# Shaping a nanobody against a YhcH/YjgK/YiaL family protein

The target is a bacterial protein of the YhcH/YjgK/YiaL family. The site spans several strands, neighbouring loops and part of a helix, mixing nonpolar and charged side chains. Every structure and binding effect described here is computed, and none is measured.

Target sequence: MAIFGKLDCIKNQIKEDNFQLAFNYLENISNDIFEIKNGDCVKELINENMFVLKQTYFSKPRSECFFESHKKYIDIQYIVKGSEIMDVSHIDDLEITEAYNEEKDFTKYSTKNEFSSLHIKEKELAIFYPSDGHQPCIKVDKTEQIYKVVIKISTNS

Starting nanobody: DVQLVESGGGLVQPGGSLRLSCAYSGSTLGISSIDWYRQAPGKERELVAGIKLLFGRFADSTNYADSVKGRFTISRDSAKNTVYLQMNSLKPEDTAVYYCNARIIYRDGGYNYWGQGTQVTVSS

Here is the predicted structure of the unmutated complex.
């Protein structure tokens, strides 16, 4: 089940060690993320069970976005600067459009069904478990540059 | 630790082709990029081509030295943990030992892992 809210609040709710390590990372993000070129991504290793994707991109109309899910990792998606909409639906309510990619750890989906939408703002995050299909990167009102950190936590950790 | 093994080097005539392979193994989760370098005798080691291993929805991205653009192609077979360098239209100045490099980035900096190299000789 997906979880979202302010980092300061969520850190007090989820006490598991891997999540606490991830939240501590998010509290100490340096300004070097703003040096990443648009559309680029920097992968940073925390430990054998956890890595970070620092990324920047421009938000898009919902029609240009897609649903995805991950089998090997839990996503913590944290907004450093900007805001976006992240649609959420259980994967059983979604239709596979690209089969699971083992190396990239994602399945791509579409849907004609209704779904929930989260407005995730600066210093807020969403947590997506393997059954949480999510469609991120959606513009709120207009296209803006988003700086995002995604922490991947192994489901077997 | 990451282990890298290059193969596919050899002797080839000008205008010929070779395909180099770099098999990577060990602690591969954190690899952010796999790059090919080359070093000719008496020269500094130089970047030839690189591939950035992106995750999820991001496609891997590639880059090339100006001297090889249009002639060399880097690619990855993710199922085999192998990066390839297809070298076409080879010239004598492409003669060098070719090294595969893997980079892992931690918060405190990056670490580089190197293979032993494979010799490419372009001569008539």
């Amino acid at each position: 089940m997906a979880i979202f809210g302010k980092l300061d609040c969520i850190k007090n709710q989820i006490k598991e060690d891997n999540f606490q390590l991830a939240f501590n990372y998010l509290e100490n993000i340096s300004n070097d993320i703003f040096e990443i070129k648009n559309g680029d991504c920097v992968k940073e290793l925390i430990n054998e069970n956890m890595f970070v994707l620092k990324q920047t991109y421009f938000s898009k109309p919902r029609s240009e976005c897609f649903f995805e899910s991950h089998k090997k990792y839990i996503d913590i998606q944290y907004i450093v600067k900007g805001s976006e909409i992240m649609d959420v639906s259980h994967i059983d309510d979604l239709e596979i459009t690209e089969a699971y990619n083992e190396e990239k750890d994602f399945t791509k989906y579409s849907t004609k069904n209704e779904f929930s939408s989260l407005h995730i703002k600066e210093k807020e995050l969403a947590i997506f478990y393997p059954s949480d299909g999510h469609q991120p990167c959606i513009k709120v009102d207009k296209t803006e540059q988003i700086y995002k950190v995604v922490i991947k936590i192994s489901t077997n950790s | 630790d990451v282990q890298l093994v290059e193969s596919g080097g050899g002797l080839v005539q000008p205008g010929g082709s070779l395909r180099l392979s770099c098999a990577y193994s060990g602690s591969t989760l954190g690899i952010s990029s796999i790059d090919w370098y080359r070093q000719a005798p008496g020269k500094e080691r130089e970047l030839v081509a690189g591939i950035k291993l992106l995750f999820g929805r991001f496609a891997d991205s590639t880059n090339y030295a100006d001297s090889v653009k249009g002639r060399f192609t880097i690619s990855r077979d993710s199922a085999k943990n192998t990066v390839y360098l297809q070298m076409n239209s080879l010239k004598p100045e492409d003669t060098a030992v070719y090294y595969c490099n893997a980079r892992i980035i931690y918060r405190d900096g990056g670490y580089n892992y190197w293979g032993q190299g494979t010799q490419v000789t372009v001569s008539s």

Residues are numbered sequentially along each chain, without an antibody numbering scheme. Each round modifies the binder and is compared with the current lead, initially the starting nanobody. Changes carry forward only when the modelled interface improves.

## The loops around the target's Leu45 and Cys41

What happens with arginine in place of Leu29 in CDR1 and phenylalanine in place of Tyr106 in CDR3?

Prediction: the modelled interface holds steady. Arg29 trades leucine's contacts, including packing against the target's Leu45 and Phe51, for hydrogen bonds to its Tyr73 and Glu48 backbone. The binder's new Phe106 still meets Leu45, suggesting that the hydroxyl is dispensable.

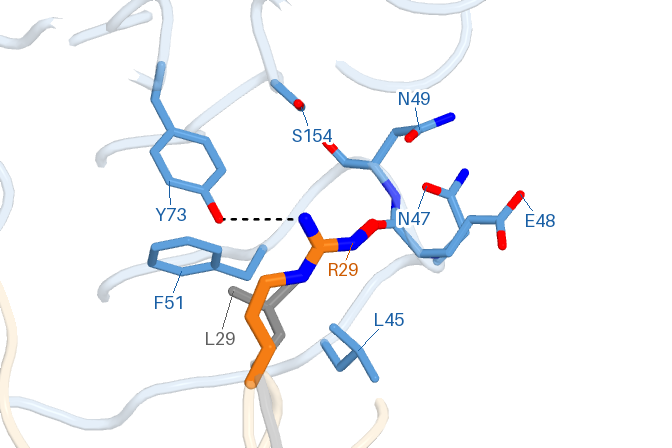
Arginine in place of Leu29 near the target's Glu48, Phe51 and Tyr73, with the old side chain gray, the new one orange and target residues blue. Each close-up shows one of several predicted models, with close polar atoms joined by dashes; a bond that most other predictions lack is treated as absent in the text.

What about proline in place of Tyr106?

Prediction: the modelled interface deteriorates. Proline only grazes the target's Leu45, where either aromatic ring rests against it. Lost packing or a constrained backbone could be responsible.

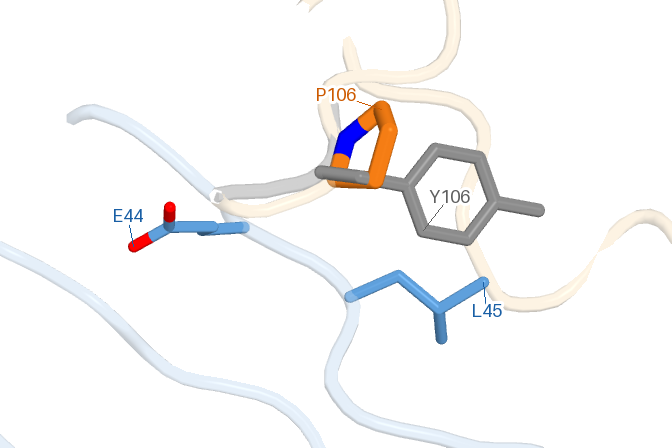
Proline in place of Tyr106, beside the target's Glu44 and Leu45.

How does CDR3 respond to alanine in place of Ile105 and lysine in place of Arg107?

Prediction: little changes in the modelled interface. Alanine keeps the contact with the target's Glu44 and the backbone hydrogen bond to its Leu45, which needs no large side chain. Lysine still lies against the target's Tyr25, but bonds to the Asn28 backbone instead of Tyr25 and Glu44.

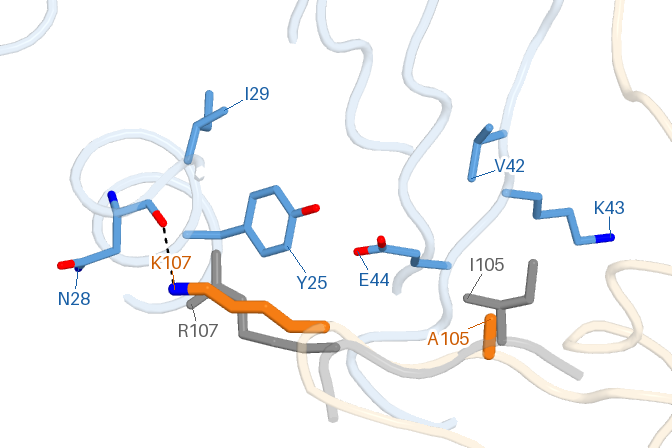
Alanine in place of Ile105 and lysine in place of Arg107, near the target's Tyr25, Asn28 and Glu44.

In CDR2, what follows from glycine in place of Leu54?

Prediction: the modelled interface stays level. Leucine's contacts with the target's Cys41 and Lys104 vanish, as do a salt bridge from the binder's Asp60 and some packing by its Phe55. The contacts do not explain why this costs so little.

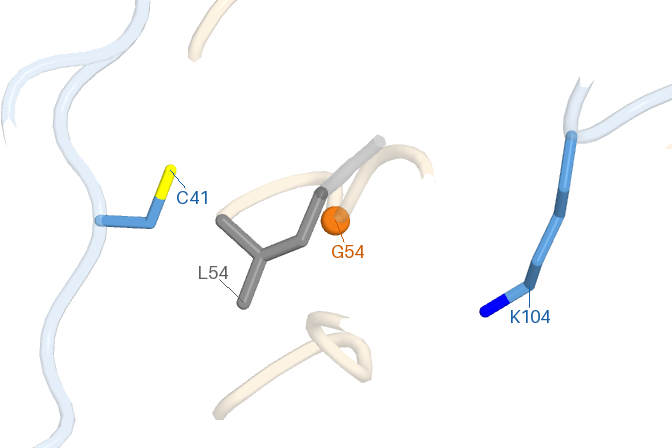
Glycine in place of Leu54, by the target's Cys41 and Lys104.

What does tyrosine in place of Gly30 do in CDR1?

Prediction: the modelled interface deteriorates sharply. Glycine hardly reaches the target, whereas tyrosine meets its Leu45 and Phe51 and bonds to the Glu48 backbone. The binder's Arg107 loses a hydrogen bond, but the contacts alone do not explain so large a decline. The loop may need glycine's flexibility.

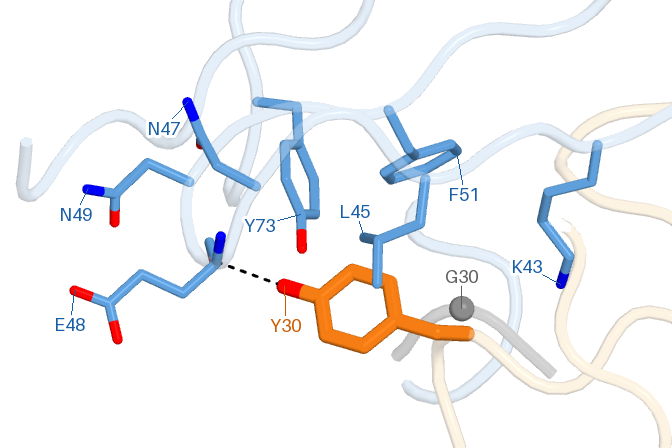
Tyrosine in place of Gly30, near the target's Leu45, Glu48 and Phe51.

## The patch around the target's Phe51

What comes of aspartate in place of Ser32, arginine in place of Phe55 and proline in place of Arg107?

Prediction: the modelled interface deteriorates badly, and the binder cannot be placed reliably. In the current lead, Phe55 nestles among the target's Phe51, Leu53 and Tyr73, Arg107 meets its Tyr25, and Ser32 brushes its Lys43. A charge in that nonpolar patch could be costly, but no change is isolated.

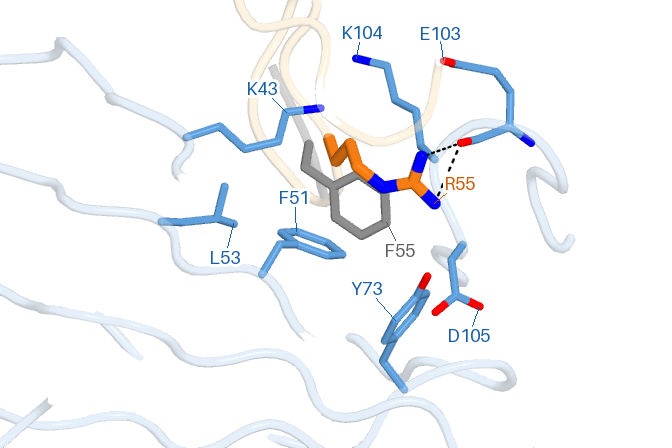
Arginine in place of Phe55, with the target's Phe51, Leu53 and Tyr73.

And phenylalanine in place of Leu29?

Prediction: the modelled interface is much the same. The ring preserves leucine's contacts with the target's Lys43, Leu45, Glu48 and Phe51 and adds Tyr73. This position appears to accept varied side chains.

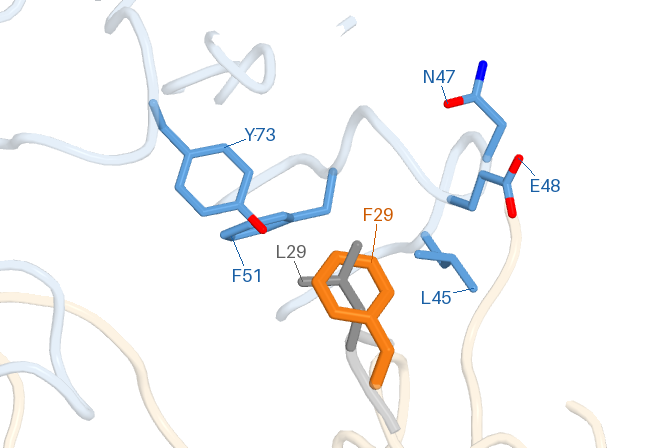
Phenylalanine in place of Leu29, among the target's Leu45, Phe51 and Tyr73.

What is the effect of methionine in place of Phe55?

Prediction: no clear shift appears in the modelled interface. Of the ring's partners on the target, methionine retains only Phe51, and the binder's Arg107 loses its bond to the target's Glu44. A flexible nonpolar chain may suffice, though the contacts leave this tolerance unexplained.

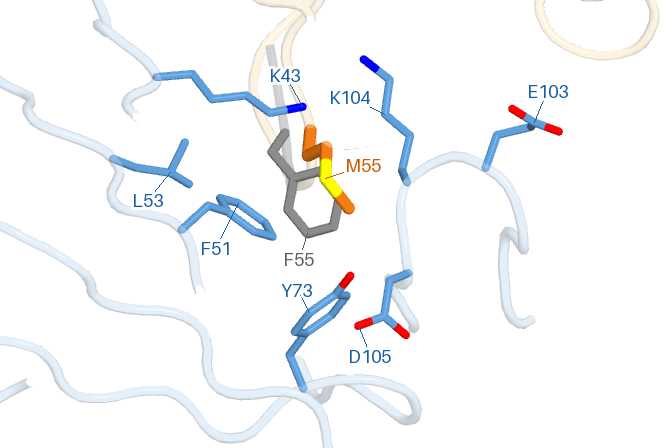
Methionine in place of Phe55, near the target's Phe51, Leu53 and Tyr73.

How do threonine in place of Ser32 and phenylalanine in place of Ile104 fare?

Prediction: the modelled interface deteriorates steeply, leaving no dependable binding arrangement. Originally, Ser32 skims the target's Lys43 and Ile104 rests against its Leu45. Both replacements add bulk, so crowding is plausible, but either could be responsible.

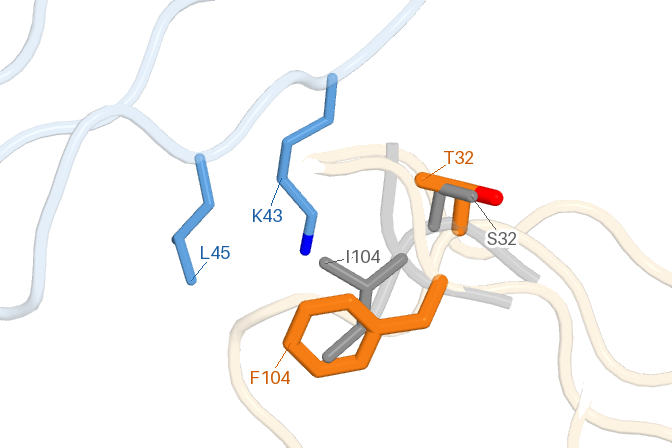
Threonine in place of Ser32 and phenylalanine in place of Ile104, by the target's Lys43 and Leu45.

## CDR2 and the target's Lys104 loop

What results from tyrosine in place of Gly30, tyrosine in place of Gly56 and valine in place of Arg57?

Prediction: the modelled interface deteriorates severely, and the binder's position becomes uncertain. Gly56 originally bonds to the target's Lys104 backbone, while Arg57 pairs with its Glu68, a salt bridge valine cannot form. Tyr30 is damaging alone, so the other changes cannot be judged.

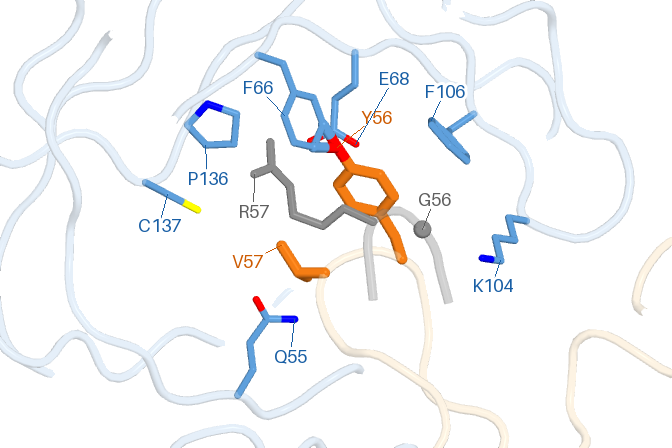
Tyrosine in place of Gly56 and valine in place of Arg57, near the target's Phe66, Glu68 and Lys104.

What about tyrosine in place of Leu29, glycine in place of Leu54 and alanine in place of Ile105?

Prediction: the modelled interface improves, and this becomes the current lead. Tyr29 keeps leucine's partners, Gly54 gives up its contacts, and Ala105 leaves the target's Glu44 but retains the backbone bond to Leu45. The binder's Phe58 now reaches the target's Gly39, while Asp60 and Arg107 each lose a polar link. These contacts do not explain the gain, which belongs to the combination.

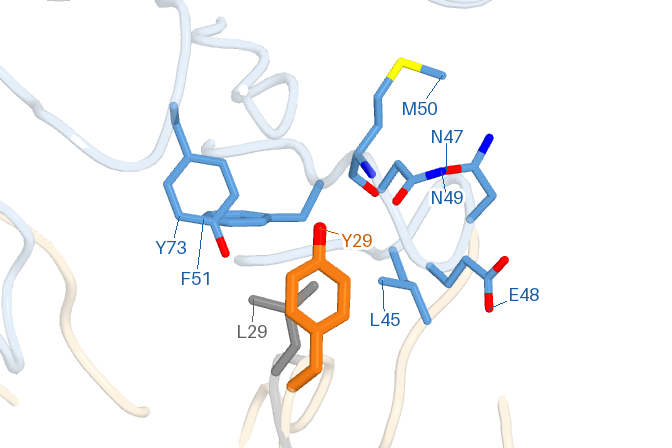
Tyrosine in place of Leu29, among the target's Leu45, Glu48 and Phe51.

Where do leucine in place of Gly56, valine in place of Ala105 and isoleucine in place of Tyr106 take the design?

Prediction: the modelled interface deteriorates markedly. Like glycine in the current lead, Leu56 only brushes the target's Lys104 loop. Val105 regains the target's Glu44, and Ile106 still meets its Leu45. However, the binder's Phe55 loses the target's Phe51 and Tyr73, hinting that CDR2 is displaced, though by which change is unclear.

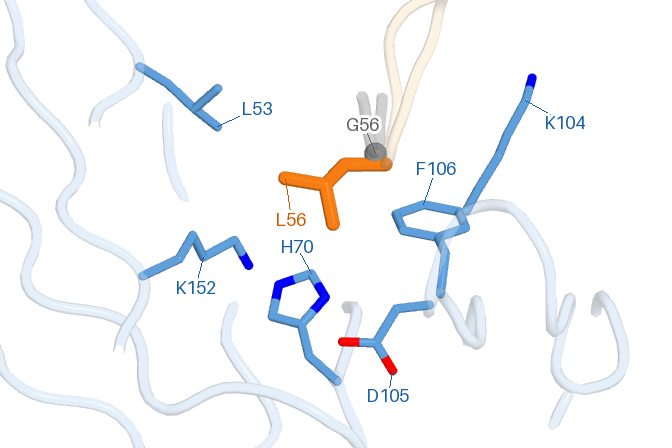
Leucine in place of Gly56, near the target's His70, Lys104 and Phe106.

What happens with asparagine in place of Gly56 and, in CDR3, serine in place of Gly110?

Prediction: the modelled interface improves, and both changes join the current lead. Where glycine makes only glancing contact, Asn56 hydrogen-bonds to the target's His70 and Lys152 and the backbones of Lys104 and Asp105. An amide can both donate and accept such bonds. Position 110 has no lasting contact either way, so asparagine is the likelier contributor, although it is not tested alone.

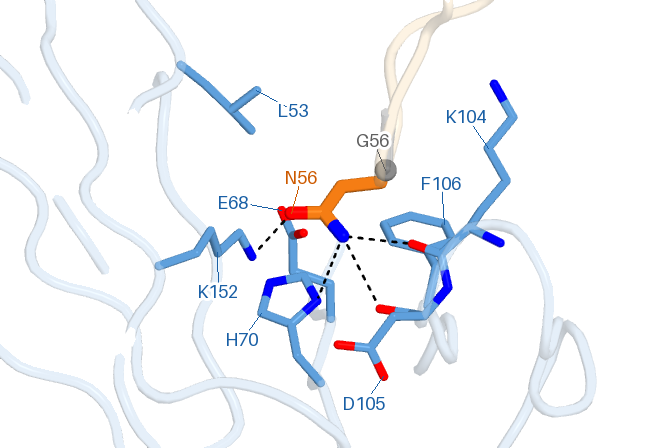
Asparagine in place of Gly56, among the target's His70, Lys104, Asp105 and Lys152.

How do leucine in place of Phe55 and lysine in place of Arg57 compare?

Prediction: a large deterioration appears in the modelled interface. Leucine loses the target's Tyr73, Asp105 and Lys152, while lysine preserves the Glu68 salt bridge. The binder's Lys52 and Ser78 also lose polar links. Since methionine at 55 is tolerated earlier with even less contact, reduced packing alone is an incomplete explanation.

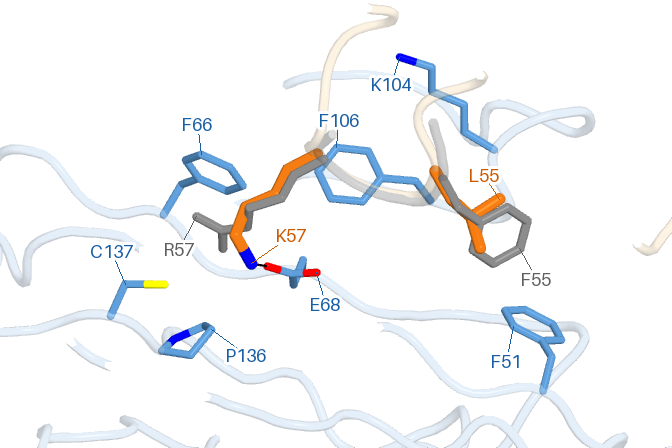
Leucine in place of Phe55 and lysine in place of Arg57, with the target's Phe51, Phe66 and Glu68.

## The CDR2 flanks near the target's Asp40 and Phe66

What does leucine in place of Lys52 do?

Prediction: the modelled interface improves, and the current lead takes up the change. A salt bridge to the target's Asp40 gives way to simple packing against that residue. Perhaps the bridge does not repay the cost of stripping water from lysine, but the contacts cannot establish this.

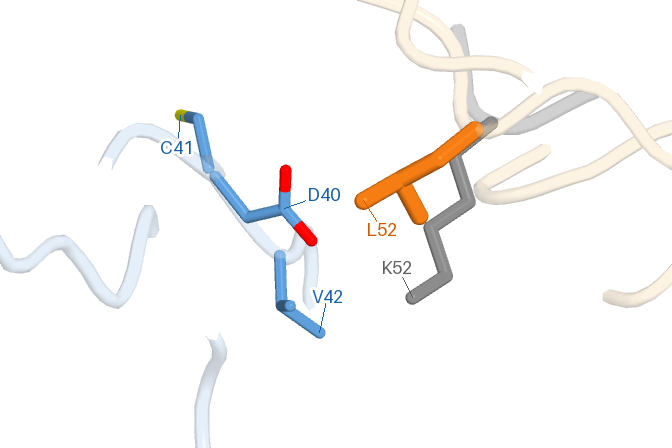
Leucine in place of Lys52, beside the target's Asp40 and Cys41.

What follows from alanine in place of Gly30, tryptophan in place of Leu53 and tyrosine in place of Arg57?

Prediction: the modelled interface deteriorates greatly. Tyr57 keeps the target's Phe66 but forfeits the Glu68 salt bridge, and Trp53, like leucine, scarcely reaches its Cys41. Ala30 settles against the target's Leu45, while the binder's Tyr29 loses Leu45, Met50 and Phe51. Disruption of either loop could account for the result.

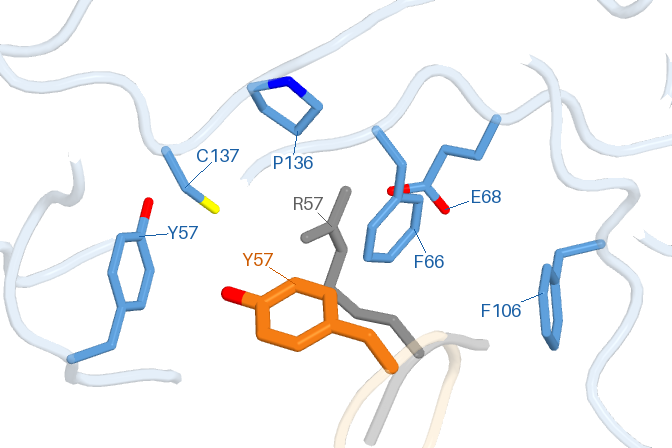
Tyrosine in place of Arg57, near the target's Phe66, Glu68 and Cys137.

## What the target asks of a binder

The best design overall carries Tyr29, Leu52, Gly54, Asn56, Ala105 and Ser110. Its modelled interface is confidently placed and much improved over the start.

Final nanobody: DVQLVESGGGLVQPGGSLRLSCAYSGSTYGISSIDWYRQAPGKERELVAGILLGFNRFADSTNYADSVKGRFTISRDSAKNTVYLQMNSLKPEDTAVYYCNARIAYRDGSYNYWGQGTQVTVSS

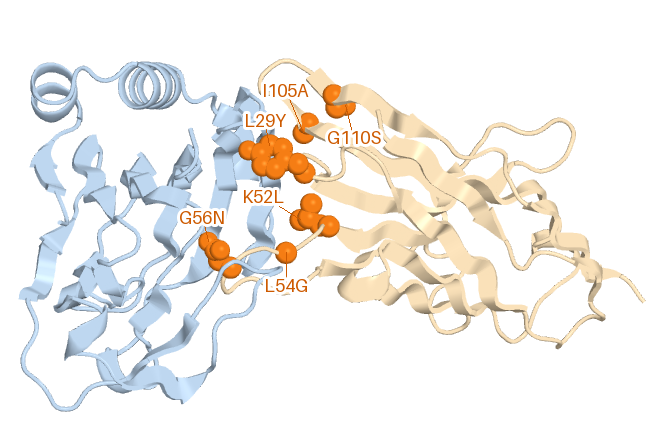
The final complex, with the target pale blue, the binder pale orange and side chains that differ from the start as orange spheres.

The predictions favor a CDR2 with leucine at 52 against the target's Asp40, and phenylalanine, or possibly methionine, at 55 against its Phe51 patch. They favor asparagine at 56 for the target's His70, Lys152 and Lys104 loop, and Arg57 for its Glu68 and Phe66, although every replacement at 57 comes with other changes. The binder's Phe58 adds contact along the target's Gly39 to Cys41.

Around the target's Leu45, the favored binder has tyrosine at 29, a fairly tolerant position, along with Ile104, a backbone hydrogen bond from 105 and an aromatic ring at 106. Positions 54 and 105 can be small.

The clearest changes to avoid are tyrosine at 30 and proline at 106. Replacing Ser32, enlarging Ile104, or putting a charge at 55 or a bulky side chain at 56 also looks risky in the predictions, though only from combined changes.